Researcher: A phenylalanine on a strand of the target, an acyl-CoA thioesterase from Shewanella, marks the site where a 69-residue minibinder is modelled.

The target sequence is MKYYSRQLVLPVNLNSCQTLCCGQLLSWINEQATIFASCQMKSQCHVAKVISEINFMTPAVVGDILEFGFDSVSLGQSSVTIRCKVRNKINQAPIASIDKMVFVNINERGLPIPHGMRANAA

The starting binder is SASGLRLVRLDVDIRDLADPSRVIERRSQIFLADPRGSPIAIAIKFLRQNPNIFLKGKIGRLRFRVLDQ

Computed backbone of the complex, before any changes:
């Protein structure tokens, strides 16, 4: 698992209990997952079709720096399956995880098309 | 589904950080949404419009799915 990006938690990101809003955290995950999937399929035209349950394991607070990690679980003909882990940079506490996210390469009409990539050697 | 909208179900298991092995609350929401976005985009939109609905200082699991017609 490589960690590709960092995000500072700011006061604007907090809920009424002064912890990071889960909608904000998911928005950051989705942005970074989309970027990672684009790199894996060498395609900017794809949709997220499947997501497994989202685990929220440690609340984040203002001033925390979150690290967003991804790796590829598998490649289909038109898809990539990835997993995500989010951790606190300083203390390594697990913030959130998603075991499975499936992105599908599509054409202009929204239909699946092969991305032409091969699974990496383990 | 005359408008192309679909029912979406959002399920949350809520746990306290002090005892993460134990679910203290289960909550569900069902709402209509445009499925043209991805499943996670639909959930993000709902949670951003309702920032205090879940996981206020707690931990847990969140699932969502588009329901069959």
């Amino acid at each position: 698992m490589k960690y590709y990006s960092r995000q500072l938690v700011l006061p604007v990101n907090l809920n009424s209990c002064q912890t990071l809003c889960c909608g904000q955290l998911l928005s950051w995950i989705n942005e970074q997952a989309t970027i990672f999937a684009s790199c894996q399929m060498k395609s900017q035209c794809h949709v997220a079709k499947v997501i497994s349950e989202i685990n929220f394991m440690t609340p984040a607070v203002v001033g925390d720096i979150l690290e967003f990690g991804f790796d590829s679980v598998s490649l289909g003909q038109s898809s990539v399956t990835i997993r995500c882990k989010v951790r606190n940079k300083i203390n390594q506490a697990p913030i959130a995880s998603i075991d499975k996210m499936v992105f599908v390469n599509i054409n202009e009409r929204g239909l699946p098309i092969p991305h032409g990539m091969r699974a990496n050697a383990a | 589904s005359a408008s192309g909208l679909r029912l979406v179900r959002l399920d949350v298991d809520i746990r306290d950080l002090a005892d993460p092995s134990r679910v203290i609350e289960r909550r569900s929401q069902i709402f209509l949404a445009d499925p043209r976005g991805s499943p996670i985009a639909i959930a993000i939109k709902f949670l951003r419009q309702n920032p205090n609905i879940f996981l206020k200082g707690k931990i847990g699991r969140l699932r969502f799915r588009v329901l069959d017609q």

How do they meet?

Modeller: That phenylalanine is F56, and its strand pairs with the binder's third strand. The binder's helix lies against the target helix carrying G23, L26 and N30. All structures and effects on binding here are computed predictions, not measurements.

Researcher: Does the binder variant I40Y/K56N enhance binding?

Modeller: No, it greatly reduces predicted binding. On the binder helix, I40 rests against target N30 and I51, and tyrosine also reaches L26, I98 and M101. In the binder loop, asparagine keeps little of K56's contact with target C17. The ring may be too bulky, but either mutation could be responsible.

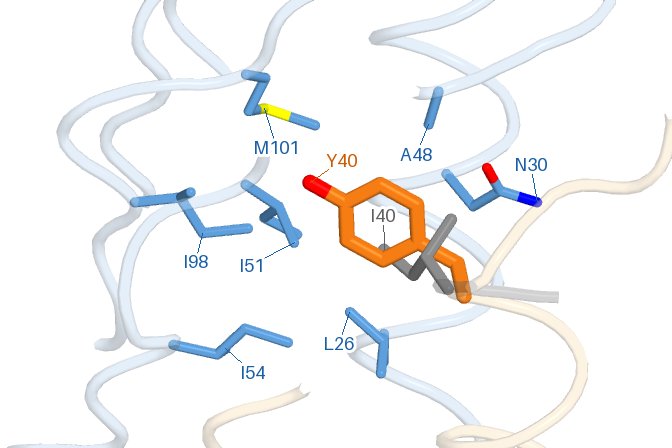
Binder mutation I40Y, with the old side chain gray, the new one orange, and target residues including L26, N30, I51 and M101 blue. Throughout, dashed lines are the polar contacts of just the one model drawn; the discussion ignores those that don't recur across predictions.

Researcher: Is L7P worth synthesizing if my goal is tighter binding?

Modeller: Probably not; predicted binding looks unchanged. Position 7 is on the binder's first strand, where neither residue has a lasting contact with the target. A few hydrogen bonds appear elsewhere without evident benefit, so leucine stays.

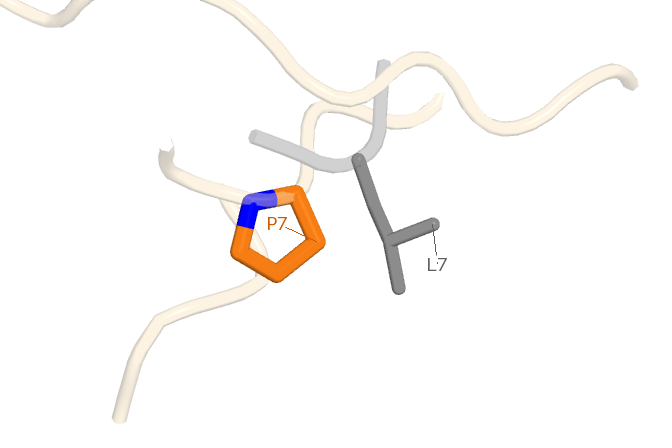
Binder mutation L7P, with no target residue near enough to draw.

Researcher: Is K56Y/I59T a neutral change as far as binding goes?

Modeller: Yes, it is predicted to be neutral. On the binder's third strand, I59 lies along target F56 through P59. Threonine keeps the M57 packing and hydrogen bonds to the backbone of F56 and M57, while the new tyrosine only grazes target C17. Polar bonds may offset the lost packing. Neither mutation is kept.

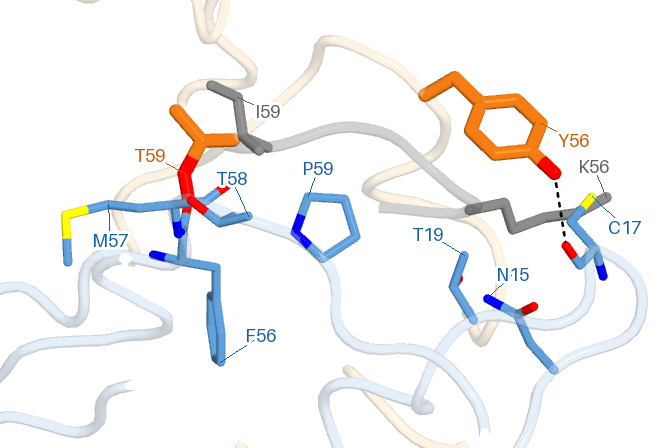
Binder mutations K56Y/I59T, with target residues including C17, F56, M57 and P59.

Researcher: Is I44V an improvement or a regression over the best design so far?

Modeller: A predicted regression. From the binder helix, I44 touches target L26, S27 and N30, whereas valine reaches only L26. Being one carbon smaller, it probably fills the space between the helices less well.

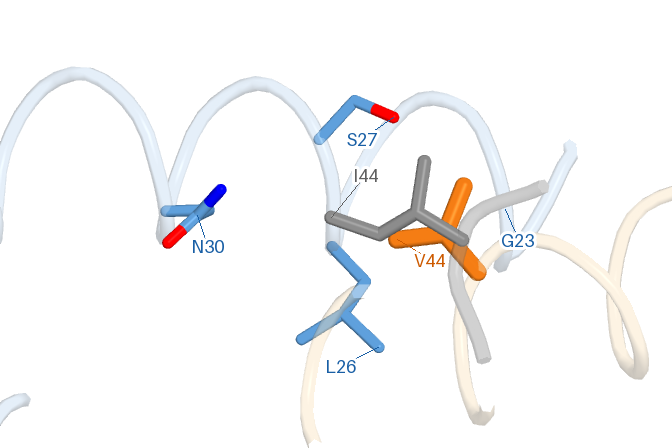
Binder mutation I44V, with target G23, L26, S27 and N30.

Researcher: Does L47H enhance binding?

Modeller: No, expected binding falls sharply. L47, on the binder helix, sits against target C22 and G23. The histidine variant cannot be placed reliably, so its contacts are unknown. Glycine leaves the target backbone exposed, and a nonpolar leucine plausibly fits there better than a polar ring.

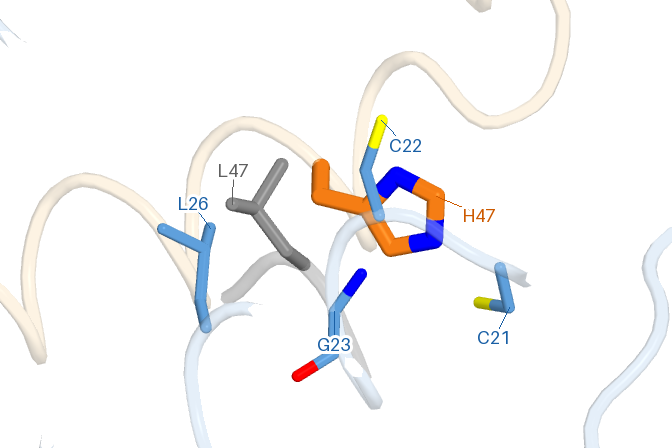
Binder mutation L47H, with target C21, C22, G23 and L26.

Researcher: Is I44A/L62Q worth making for tighter binding?

Modeller: No, it is predicted to bind worse. Alanine, like valine, keeps target L26 but loses S27 and N30. On the binder's third strand, glutamine retains L62's backbone bond to target I54 and its contact with F56, but stops packing against I54. Both mutations remove nonpolar contact, so both may contribute.

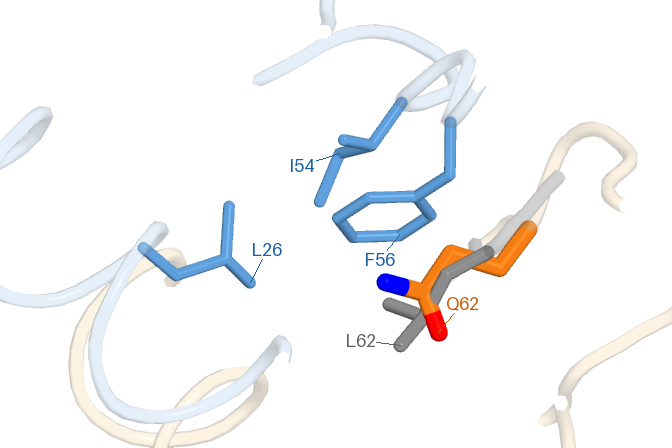
Binder mutation L62Q, with target L26, I54 and F56.

Researcher: Is K56P/G60L neutral?

Modeller: No, it is predicted to be beneficial, and it becomes the best design so far. Binder G60 offers target F56 only a backbone hydrogen bond; leucine keeps that bond and adds packing against F56. In the binder loop, position 56 trades target C17 for P59. Covering an aromatic residue with leucine is a plausible gain, as is stiffening a loop with proline, but their effects cannot be separated.

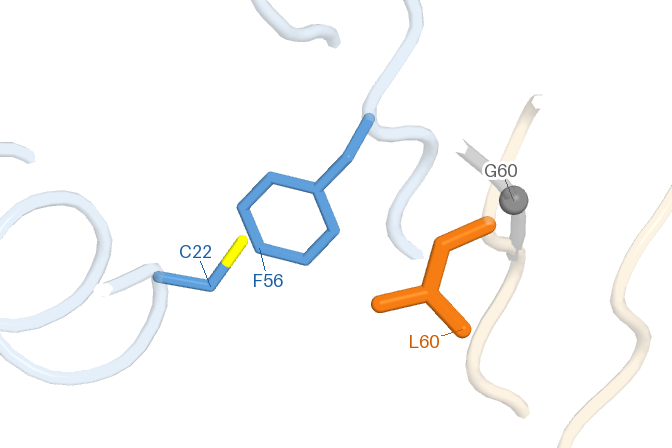
Binder mutation G60L, with target C22 and F56.

Researcher: On that background, is N52F an improvement or a regression?

Modeller: A regression in modelled binding. N52, in the binder loop, hydrogen bonds to target N15 and S16 and touches C17. Phenylalanine's side chain cannot form those bonds and finds no stable partner, and the binder shifts on the target. The asparagine seems to help anchor the loop.

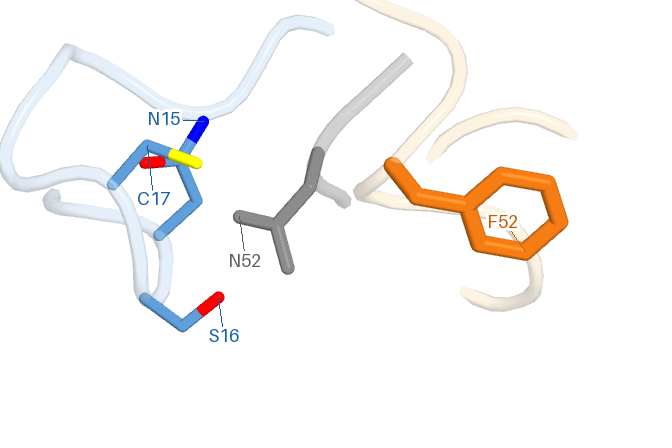
Binder mutation N52F, with target N15, S16 and C17.

Researcher: Does I30T enhance binding?

Modeller: Yes, it greatly enhances predicted binding, and it joins K56P/G60L in the best design so far. Neither residue at this position on the binder's second strand holds a contact with the target. Elsewhere, binder L17 gains target N55 and M57 and binder I40 gains A48, while binder L47 loses F56 and binder N52 loses N15. The effect may be indirect; these contacts do not explain its size.

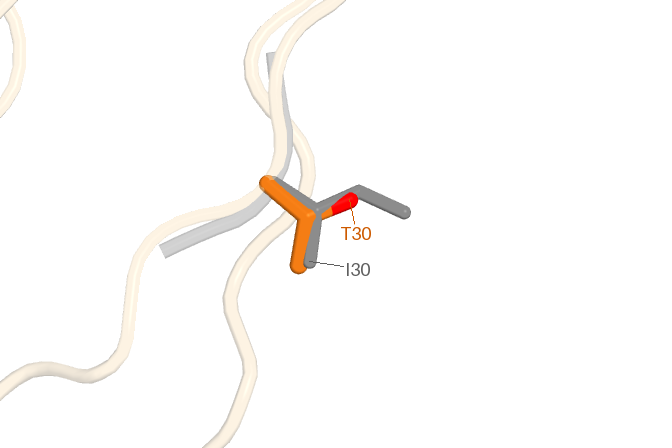
Binder mutation I30T, with the old binder laid onto the new pose and no target residue near enough to draw.

Researcher: Is L17Y/R48T worth synthesizing?

Modeller: No, it is expected to bind far worse. Binder loop residue L17 rests on target N55 and M57, while R48 on the binder helix covers target G23 and hydrogen bonds to S27. The variant has no dependable placement. Threonine may be too short to reach, or tyrosine too large to fit.

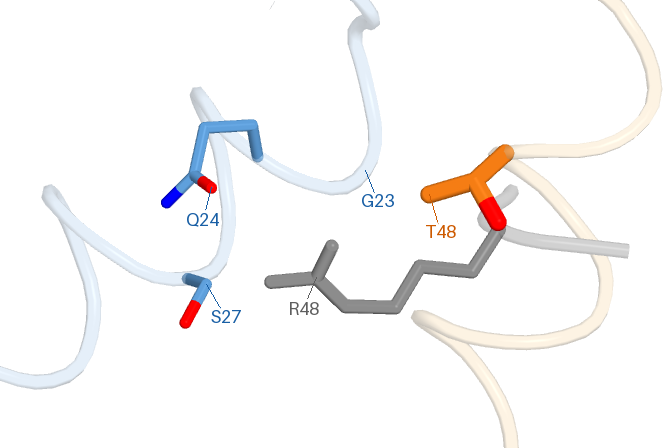
Binder mutation R48T, with the variant laid onto the earlier design's pose beside target G23, Q24 and S27.

Researcher: Is R36Q a neutral change?

Modeller: Yes, neutral in the predictions. From a binder loop, R36 only brushes target V47 and E108. The glutamine variant makes a backbone hydrogen bond to target K49, apparently with little net effect, and is not carried forward.

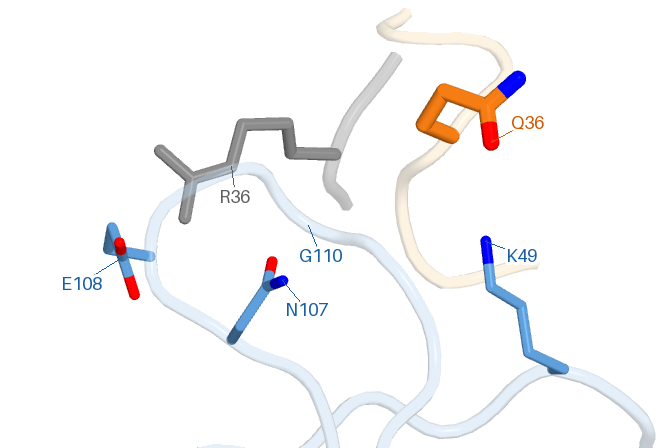
Binder mutation R36Q, with target K49, N107, E108 and G110.

Researcher: Is L55Y an improvement or a regression?

Modeller: A large predicted regression. Binder loop residue L55 nestles against target C22 and F56, bridging the target's helix and strand. Tyrosine loses both and just skims P59. Its longer, hydroxyl-tipped ring probably does not fit that nonpolar space.

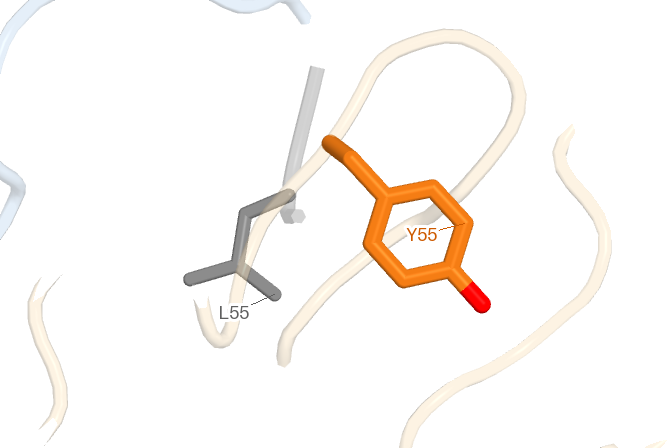
Binder mutation L55Y, with the old binder laid onto the new pose and no target residue near enough to draw.

Researcher: Does G57Y enhance binding?

Modeller: No, computed binding is much weaker. G57, at the start of the binder's third strand, makes backbone hydrogen bonds with target F56 and M57. Tyrosine keeps them and adds packing against M57, T58 and P59, so the contacts do not explain the loss. The backbone may need a shape that glycine adopts more easily.

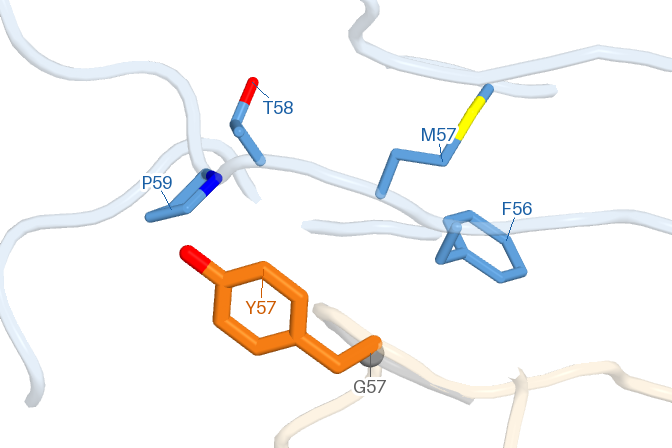
Binder mutation G57Y, with target F56, M57, T58 and P59.

Researcher: Would K58N be worth making?

Modeller: No, the prediction is weaker binding. Binder K58 pairs backbone to backbone with target F56, whereas asparagine loses that bond and scarcely meets M57. Asparagine is generally less suited to strands, which could loosen the pairing.

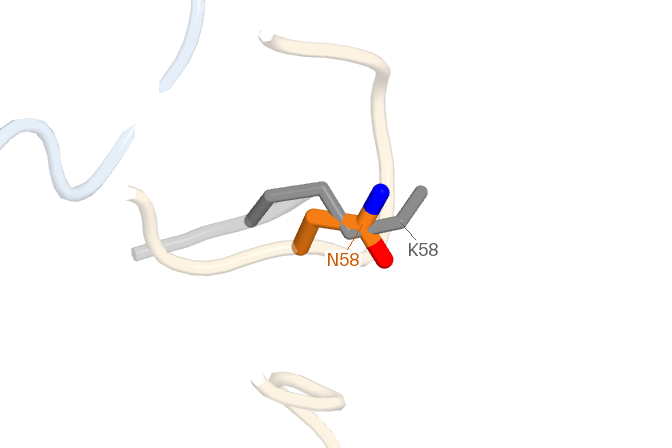
Binder mutation K58N, with the old binder laid onto the new pose and no target residue near enough to draw.

Researcher: Is N52M/K58Q neutral for binding?

Modeller: No, it is predicted to be highly detrimental. Methionine gives up binder N52's hydrogen bond to target S16 for a faint contact with C22. Glutamine loses binder K58's backbone bond to target F56, and the binder shifts. This echoes the earlier losses at both positions, though each mutation's share is unknown.

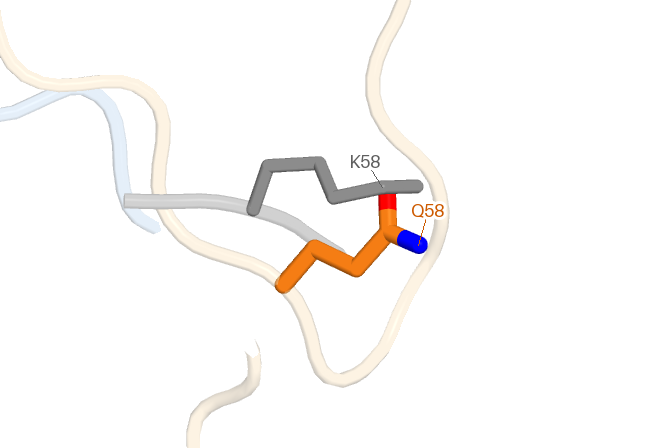
Binder mutation K58Q, with the old binder laid onto the new pose and no target residue near enough to draw.

Researcher: Is P56M an improvement or a regression?

Modeller: Neither; predicted binding is on par, and proline stays. Binder P56 touches target P59, and methionine also reaches F56 and T58. However, hydrogen bonds from binder R48 to target S27 and from binder G57 to target M57 disappear, perhaps cancelling the added packing.

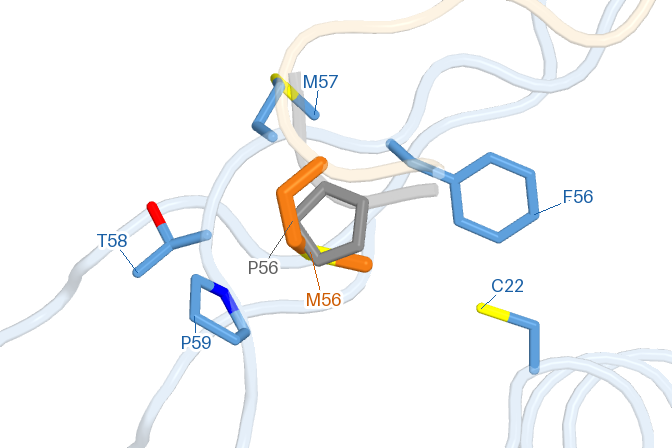
Binder mutation P56M, with target C22, F56, M57, T58 and P59.

Researcher: Does L60I enhance binding?

Modeller: No, it sharply reduces predicted binding. In the best design so far, the strand pairing has slid along, so binder L60 makes its backbone bond with target I54 and packs against both I54 and F56. Isoleucine bonds and packs with F56 alone. Branching next to the backbone may favor a different strand alignment, even with size unchanged.

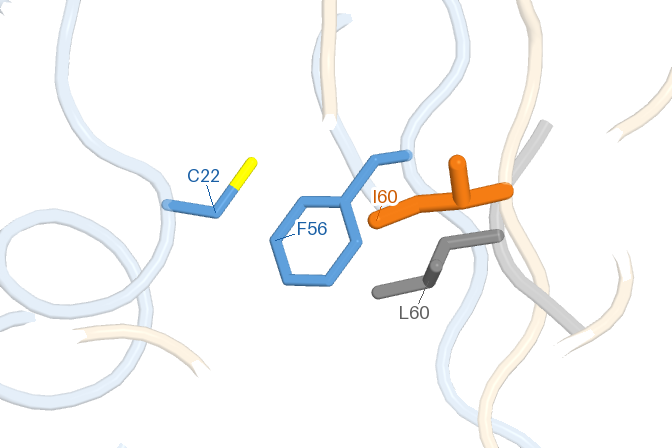
Binder mutation L60I, with the old binder laid onto the new pose beside target C22 and F56.

Researcher: Is I40H worth synthesizing for tighter binding?

Modeller: No, it is expected to bind worse. Binder I40 now contacts target L26, N30, A48 and I51. Histidine hydrogen bonds to N30 and reaches M101 and F103, but loses L26. Binder S38 also lets go of target A48, and binder R48 loses its bond to S27. The new bond may not repay the cost of burying a polar ring.

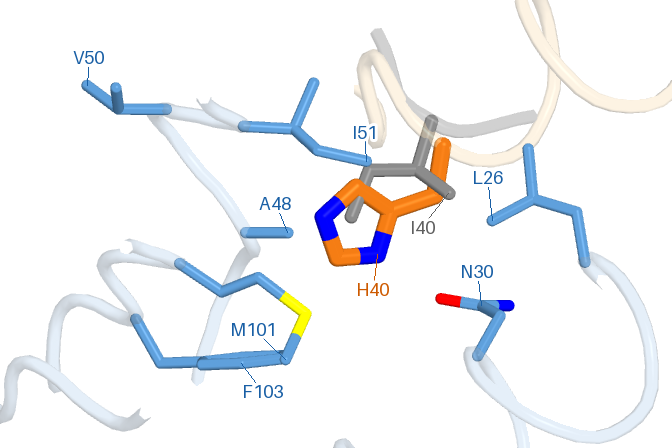
Binder mutation I40H, with target residues including L26, N30, A48, I51, M101 and F103.

Researcher: Which design comes out best overall?

Modeller: The one carrying I30T/K56P/G60L, which is predicted to bind far better than the start and has a confidently modelled interface.

Its sequence is SASGLRLVRLDVDIRDLADPSRVIERRSQTFLADPRGSPIAIAIKFLRQNPNIFLPGKILRLRFRVLDQ

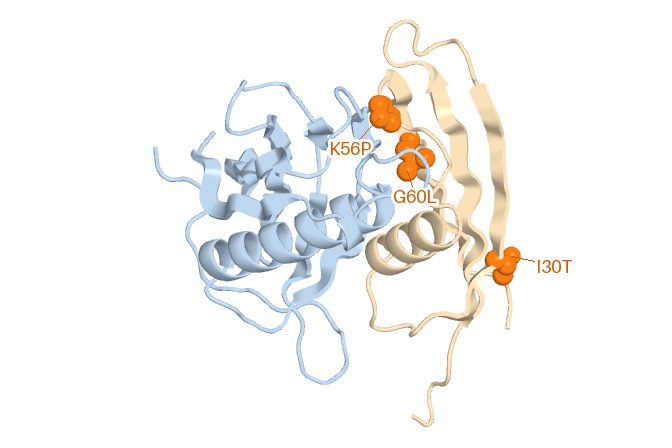
The whole final complex, with the target pale blue, the binder pale orange and the side chains that differ from the start as orange spheres.

Researcher: What does this target want from a binder?

Modeller: The predictions favor a binder strand paired with target I54 through M57, with nonpolar side chains around target F56. On the binder, that means leucines at 55 and 60, glycine at 57 and lysine at 58, while 56 accepts proline or methionine. Against the target helix, they favor binder isoleucines at 40 and 44 and leucine at 47, with asparagine at 52 bonding to the target loop at S16. Threonine at binder position 30 is favored too, without a steady contact of its own. Binder L17 and R48 look worth keeping, though they are only changed together.

The predictions argue against histidine at binder positions 40 or 47, a smaller side chain at 44, a nonpolar one at 52, tyrosine at 55 or 57, asparagine at 58 and isoleucine at 60. Close aliphatic packing and intact strand pairing appear to matter more than reaching additional target residues.